# Designing a nanobody against a PadR family transcriptional regulator

Target, a PadR family transcriptional regulator: MQKKSDVPQGTLALMVLKTLQVLGEQHGYGIARRIEQISGEVLAVNHGTLYPVLLRLEQEGAIASEWGASENNRRARFYKLTRAGHRLLQEETLGWQQTAEIVGRFLNARAEDLA

Starting nanobody (both chains numbered sequentially): QVQLVETGGGLVQAGGSLRLSCAASGSTISRLDMGWFRQAPGKEREFVATIGGDGGSTYYADSVKGRFTISRDNGKNMVYLQMHSLKPEDTAIYYCAAWGDPDDEEYGDEIYWGQGTQVTVSS

The two are predicted to dock like this:
Amino acid sequence: MQKKSDVPQGTLALMVLKTLQVLGEQHGYGIARRIEQISGEVLAVNHGTLYPVLLRLEQEGAIASEWGASENNRRARFYKLTRAGHRLLQEETLGWQQTAEIVGRFLNARAEDLA
Amino acid sequence: QVQLVETGGGLVQAGGSLRLSCAASGSTISRLDMGWFRQAPGKEREFVATIGGDGGSTYYADSVKGRFTISRDNGKNMVYLQMHSLKPEDTAIYYCAAWGDPDDEEYGDEIYWGQGTQVTVSS
């Protein structure tokens, strides 16, 4: 079995925002599990690493939370994307796409392009 | 079911150091993500540091980076917070936390908290 990778630095917040955009309101385990699933089980997302990101995003107003009942009738904290969170997601998505395009140009560059 | 007990708090002068300990019982914490939070009077409980169960990955609040170090000793079922260069702003009750695994009937999707230990930093 191949070893799972840690989430790349600075990307977990984007993945959280996108997960909530696509799936709606989720509790923390649901968010973590979905990120692992979308990555094809390549990324490992533990709750200790995820929770500080959720707190920061909530403090910044990008997500909101409330108490609710899980499927097993246990109290869980559910998160949803706010209006500001939708804007942040859009901005971060465009920035990432631009970065990927720029890096792609360098990775496809030939010696005559760089001389 | 995990139970958490914090020790090591106390009164210290600004610039001083303290080491907090969190002893876990009822279950091994070797596979659990663990953390430290704090709550000052009249404020919301805030994140301080976490350490992952899978390889010891750590994450810190910006306000404590470079001054605090979280660590764990799975053989002793312990988590530690080493605090240096303490400031009056670090005065709070410090809580140890563990994240329950929803696939384990005992844990669900909950954070388990200790009772807290007081840290007071005098100017």
């Amino acid at each position: 079995m191949q070893k799972k990778s840690d989430v790349p630095q600075g990307t977990l917040a984007l993945m959280v925002l996108k997960t909530l955009q696509v799936l709606g309101e989720q509790h923390g385990y649901g968010i973590a599990r979905r990120i692992e699933q979308i990555s094809g089980e390549v990324l490992a997302v533990n709750h200790g690493t995820l929770y500080p990101v959720l707190l920061r995003l909530e403090q910044e107003g990008a997500i909101a939370s409330e108490w609710g009942a899980s499927e097993n009738n246990r109290r869980a904290r559910f998160y949803k994307l706010t209006r500001a969170g939708h804007r942040l997601l859009q901005e971060e998505t465009l920035g990432w796409q631009q970065t990927a395009e720029i890096v792609g140009r360098f990775l496809n560059a030939r010696a005559e392009d760089l001389a | 079911q995990v139970q958490l007990v914090e020790t090591g708090g106390g009164l210290v002068q600004a610039g001083g150091s303290l080491r907090l300990s969190c002893a876990a019982s009822g279950s091994t914490i070797s596979r659990l993500d663990m953390g430290w939070f704090r709550q000052a009077p009249g404020k919301e409980r805030e994140f301080v540091a976490t350490i992952g169960g899978d390889g010891g990955s750590t994450y810190y609040a910006d306000s404590v980076k470079g001054r605090f170090t979280i660590s764990r000793d799975n053989g002793k079922n312990m988590v530690y917070l080493q605090m240096h260069s303490l400031k009056p702003e670090d005065t709070a009750i410090y809580y140890c936390a563990a994240w329950g695994d929803p696939d384990d009937e005992e844990y669900g999707d909950e954070i388990y908290w200790g009772q807290g230990t007081q840290v007071t930093v005098s100017s």

All structures and binding effects described here were predicted by computer, not measured.

## Round 1: Thr50Ser, Asp54Ser and Tyr107Gln

Once Thr50Ser and Asp54Ser in CDR2 and Tyr107Gln in CDR3 were made, the nanobody was predicted to grip the target more loosely. The mutations removed a methyl group, a charge and an aromatic ring, but neither design docked reliably, so their effects could not be traced. The starting sequence remained the template, the best design so far.

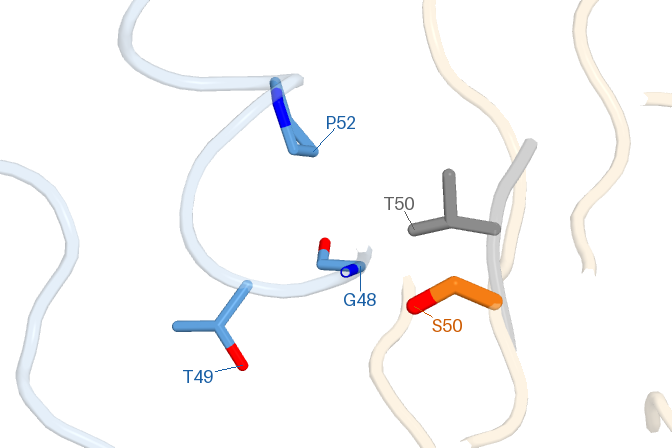
Thr50Ser near target Gly48, Thr49 and Pro52, with the old side chain gray, the new one orange and target residues blue. Here and below, any dashes link polar atoms that lie close in one sampled model; the text goes by what most predictions agree on, which may be fewer bonds.

## Round 2: Asp33Asn

The CDR1 variant Asp33Asn was predicted to bind about as strongly as the template. An amide replaced a carboxylate of similar size, but the docking stayed uncertain and the mutation was not kept.

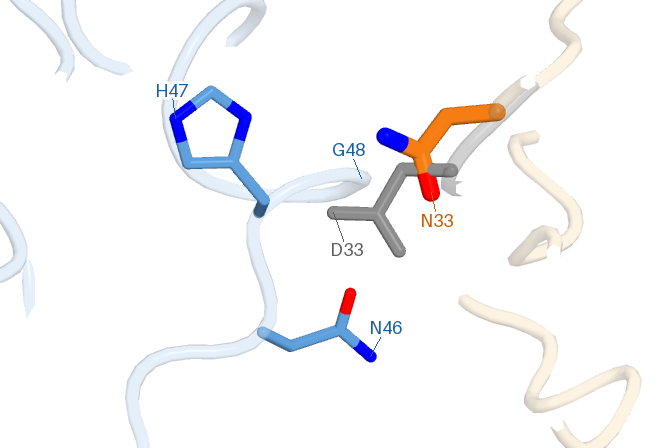
Asp33Asn near target Asn46, His47 and Gly48.

## Round 3: Thr50Lys

Thr50Lys weakened the predicted interaction. It put a long, positively charged side chain into CDR2, with no dependable binding geometry to explain the loss. Thr50 stayed.

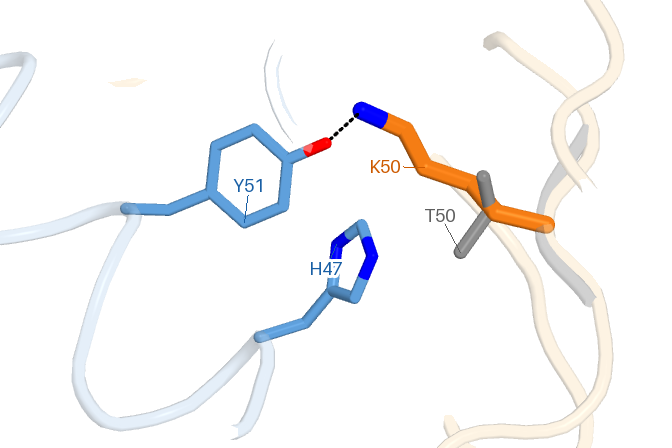
Thr50Lys near target His47 and Tyr51, with the old binder laid onto the new pose.

## Round 4: Asp33Leu

For Asp33Leu, the result was poorer predicted binding. Leucine made this CDR1 position hydrophobic, but again no trustworthy contacts emerged, and the template was unchanged.

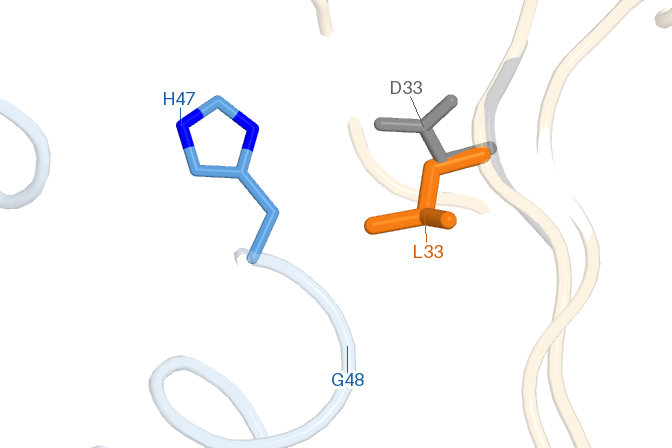
Asp33Leu near target His47 and Gly48, with the old binder laid onto the new pose.

## Round 5: Pro102Phe

In the Pro102Phe variant, predicted recognition of the target was better. The nanobody now adopted a defined pose, with the new CDR3 ring resting against target Gly28, Tyr29, Ala32, Asn46, His47 and Leu50. This patch offers small residues, rings and a leucine, a good setting for a broad aromatic side chain. Phenylalanine probably supplied an anchor that proline could not, and the variant became the template.

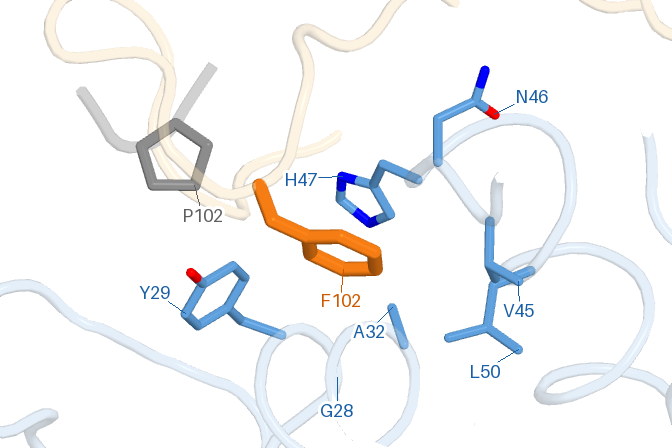
Pro102Phe among target Gly28, Tyr29, Ala32, His47 and Leu50, with the old binder laid onto the new pose.

## Round 6: Phe102Ile

The Phe102Ile variant, set against the template, was a far weaker binder in the prediction. The defined pose disappeared. Isoleucine is hydrophobic but shorter and branched near the backbone, which suggested that the patch around target Tyr29 and His47 needed the ring's reach and flat shape. Phe102 was retained.

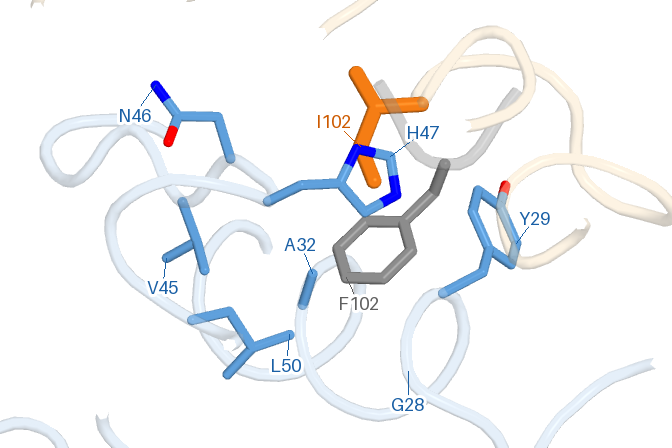
Phe102Ile among target Gly28, Tyr29, Ala32, His47 and Leu50.

## Round 7: Gly100Pro, Phe102Gly and Glu110His

With Gly100Pro, Phe102Gly and Glu110His in CDR3, the predicted grip was far looser. In the template, the Gly100 backbone hydrogen-bonded to target His47, Phe102 covered its patch, and Glu110 formed a salt bridge with target Arg75. The variant stiffened that backbone, deleted the ring and removed the negative charge, and it no longer docked reliably. Any of these could have contributed, and all were discarded.

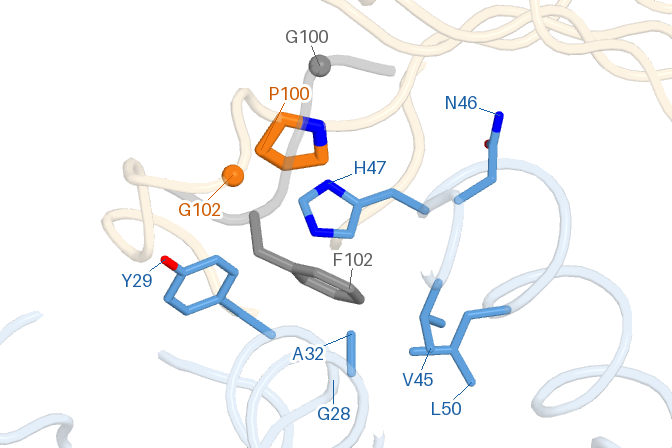
Phe102Gly and Gly100Pro near target Tyr29, Asn46, His47 and Leu50.

## Round 8: Asp109Tyr

The Asp109Tyr variant was predicted to bind far less strongly than the template. Asp109 in CDR3 had lain against target Ala76, on a strand between Arg75 and Arg77, and with tyrosine no clear pose remained. A small acidic residue probably suited this basic stretch better than a bulky neutral ring. Asp109 stayed.

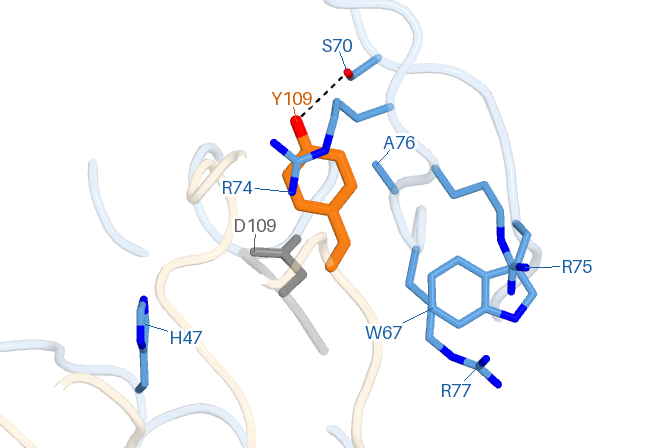
Asp109Tyr near target Trp67, Arg75, Ala76 and Arg77.

## Round 9: Ser57Asp

Ser57Asp greatly weakened the predicted interaction. The CDR2 serine had hydrogen-bonded to Asp6 in a target loop. Aspartate would bring a like charge to that partner, and repulsion may explain why the docking became uncertain. The mutation was dropped.

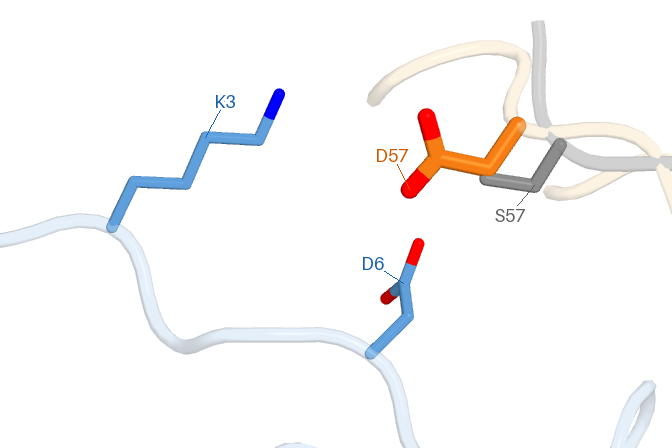
Ser57Asp near target Lys3 and Asp6.

## Round 10: Asp33Asn

Asp33Asn, now on the template carrying Phe102, gave greatly improved predicted binding. Asp33 had touched target Gly48 and hydrogen-bonded to its backbone. Asn33 kept the contact without the bond, while the binder's Thr50 bonded to that backbone instead. Binder Trp99 shifted its packing from target His47 to Pro52, and binder Asp101 met His47, although Phe102 lost touch with target Ala32 and Asn46.

A neutral amide may have been cheaper to bury than a carboxylate. The same mutation had made little difference in round 2, so its benefit apparently depended on the pose established with Phe102. This variant became the template.

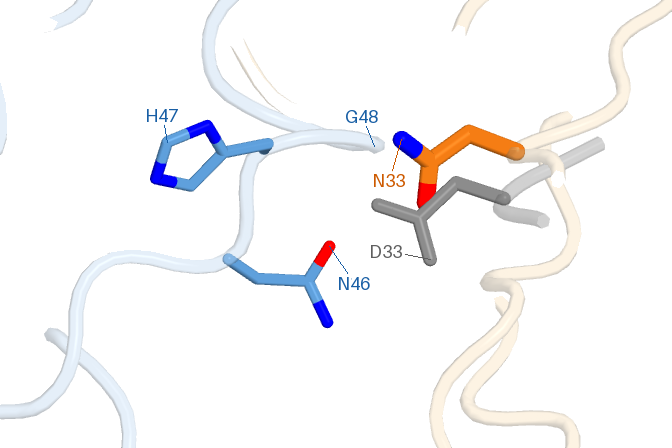
Asp33Asn beside target Asn46, His47 and Gly48.

## Round 11: Asn33Thr

In the Asn33Thr variant, predicted recognition was poorer. Threonine only grazed target Gly48, and Trp99 slipped from target Pro52 back toward His47. Since both side chains are neutral and polar, removing the charge seemed insufficient: asparagine's greater reach probably mattered too. Asn33 was kept.

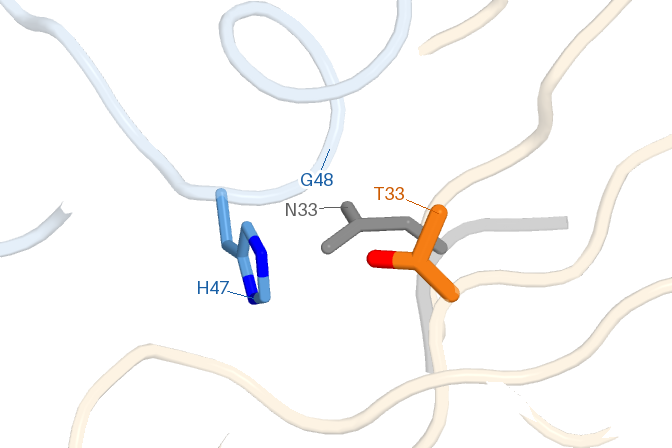
Asn33Thr beside target His47 and Gly48.

## Round 12: Gly52Val, Asp103Leu and Ile111Ala

The variant combining Gly52Val in CDR2 with Asp103Leu and Ile111Ala in CDR3 was a stronger predicted binder than the template. Val52 brushed target Asn46 and Gly48, where glycine had made no lasting contact. Ala111 touched target Tyr51, as isoleucine had.

Position 103 gave up a hydrogen bond to target Asn72 and a salt bridge with Arg74. Leucine kept the contact with target Tyr29 and the backbone hydrogen bond to Arg74, and added packing against Ser70, Arg74 and Ala76. Broader nonpolar contact may have outweighed the lost polar bonds, but no mutation could be credited alone. All three entered the template.

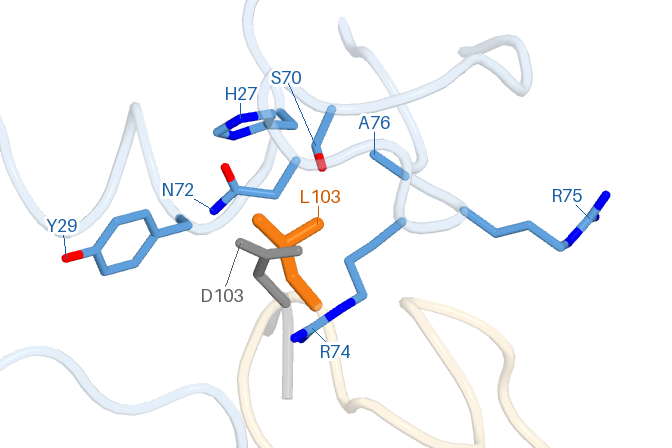
Asp103Leu among target Tyr29, Ser70, Asn72, Arg74 and Ala76.

## Round 13: Phe102Glu

Once Phe102Glu was made, the nanobody was predicted to hold the target far more loosely. Glutamate hydrogen-bonded to the backbone of target Gly28 and Tyr29 but abandoned Ala32, Asn46, His47 and Leu50. The neighboring Leu103 also lost its hold on target Ser70, Arg74 and Ala76. The new bonds apparently could not replace the ring's coverage, and Phe102 stayed.

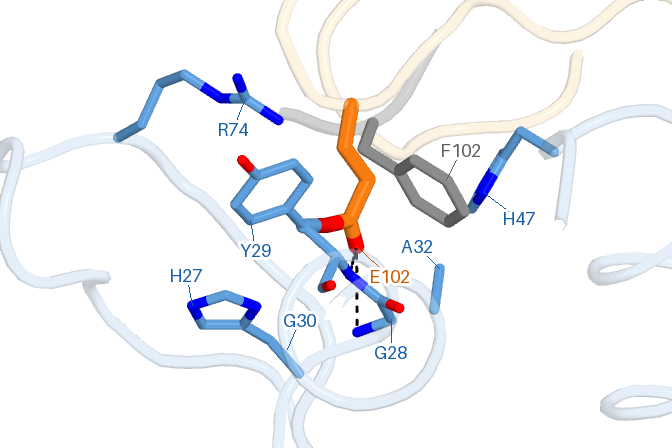
Phe102Glu near target Gly28, Tyr29, Ala32 and His47.

## Round 14: Asp104Gln

The Asp104Gln variant was predicted to bind less strongly than the template. Asp104 had only skimmed target Arg74, and glutamine made no persistent contact. Yet Leu103 left target Ser70 and Ala76, and Asp109 lost its backbone bond to target Arg75. Asp104, which was retained, may have helped shape CDR3 or complemented the nearby positive charge.

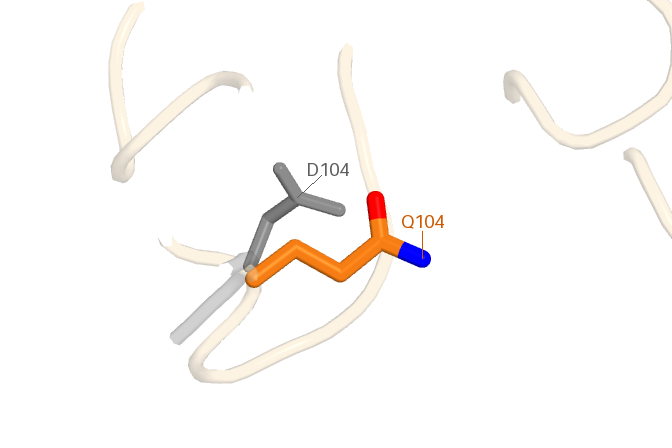
Asp104Gln, with no target residue close enough to be drawn.

## Round 15: Asp109Leu

Asp109Leu sharply weakened the predicted interaction. In this template, Asp109 lay against target Trp67 and Ala76, paired backbone to backbone with Arg75, and hydrogen-bonded to the backbone of Arg77. Leucine touched Trp67 and Arg75 but made neither bond, and the salt bridge from binder Glu110 to Arg75 vanished. Together with round 8, this suggested that aspartate fastened CDR3 to the strand in a way that hydrophobic bulk could not. The template stood.

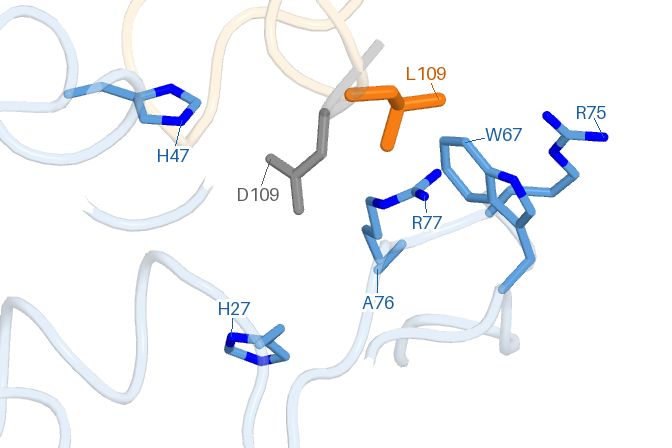
Asp109Leu near target Trp67, Arg75, Ala76 and Arg77.

## Round 16: Leu103Ile

For Leu103Ile, the outcome was poorer predicted binding. Isoleucine still reached target Ser70 and Ala76 and gained His27, but lost Tyr29 and Arg74, including the backbone hydrogen bond. The Glu110 salt bridge also broke. Because the side chains are isomers, the position of the branch was the likely cause. Leu103 stayed.

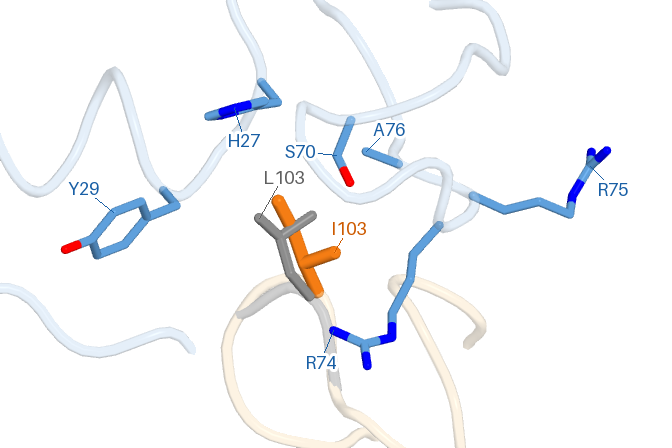
Leu103Ile among target His27, Tyr29, Ser70, Arg74 and Ala76.

## Round 17: Asn33Asp

In the Asn33Asp variant, predicted recognition was far poorer. Aspartate traded the contact with target Gly48 for a hydrogen bond to the His47 backbone. Meanwhile, binder Trp99 lost its own bond to that backbone and its contact with Gly48, and framework Phe37 left target Pro52. The reversal supported round 10: a charge here seemed to disturb the surrounding fit. Asn33 was retained.

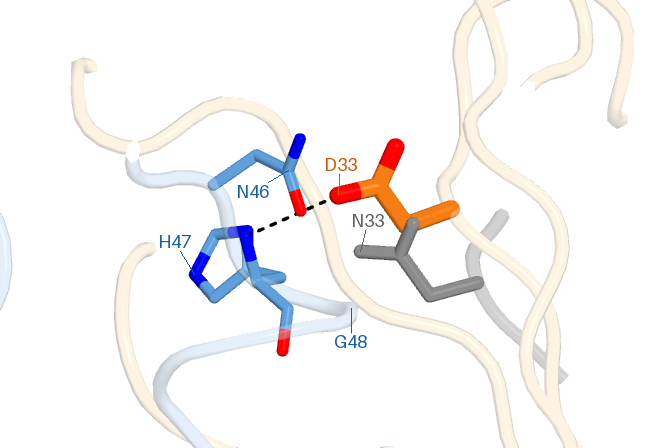
Asn33Asp beside target Asn46, His47 and Gly48.

## Round 18: Trp99Ser

The Trp99Ser variant, compared with the template, was a far weaker predicted binder. The CDR3 tryptophan had hydrogen-bonded to the backbone of target His47 and spread across His47, Gly48, Tyr51 and Pro52. Serine was probably too small to cover this helical surface, and no reliable pose survived. The mutation was rejected.

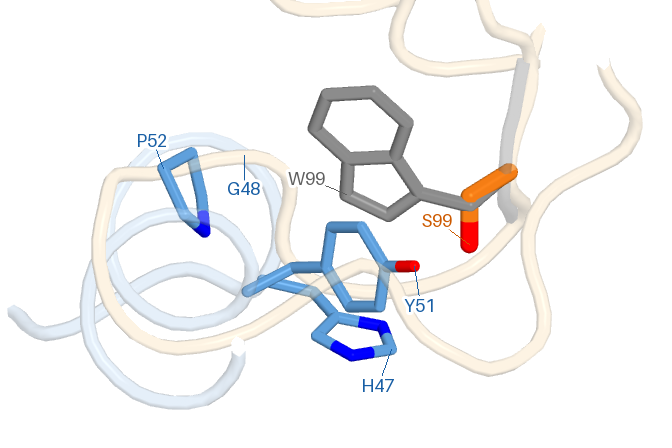
Trp99Ser near target His47, Gly48, Tyr51 and Pro52, with the variant laid onto the earlier design's pose.

## The final design

The best design came from round 12 and carried Asp33Asn, Gly52Val, Pro102Phe, Asp103Leu and Ile111Ala. It was predicted to bind far better than the starting nanobody, with moderate confidence in the modelled interface.

Final sequence: QVQLVETGGGLVQAGGSLRLSCAASGSTISRLNMGWFRQAPGKEREFVATIVGDGGSTYYADSVKGRFTISRDNGKNMVYLQMHSLKPEDTAIYYCAAWGDFLDEEYGDEAYWGQGTQVTVSS

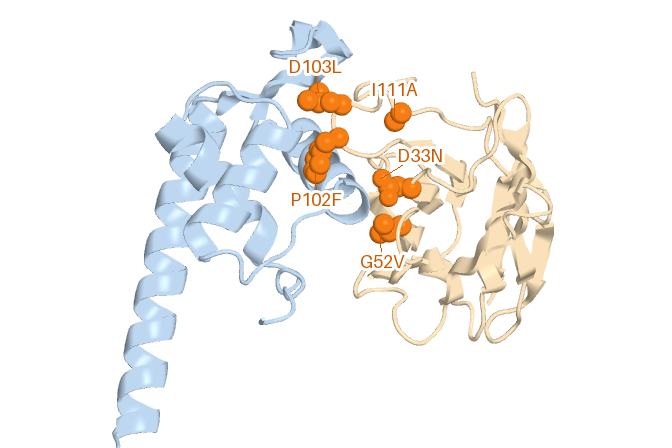
The final complex, with the target pale blue, the binder pale orange and side chains that differ from the start as orange spheres.

## What the predictions favored

On the target's helices, the predictions favored large aromatic side chains from CDR3: Phe102 over the patch around target Tyr29, His47 and Leu50, and Trp99 across target His47 to Pro52. Beside target Gly48, binder position 33 did best with a neutral amide. Framework Phe37, Phe47 and Trp113 extended the interface over target Tyr51, Pro52 and Leu55, although they were never varied.

Along the target's arginine-rich strand, the favored arrangement was leucine at binder position 103 and aspartate at 104 and 109, with Glu105 and Glu110 forming salt bridges to target Arg74 and Arg75.

The changes to avoid were smaller or charged replacements for the aromatic anchors, hydrophobic residues at 109, and early branching side chains at 33 or 103. Negative charge appeared useful near the target's arginines, but was disfavored at binder positions 33 and 102, and at 57, opposite target Asp6.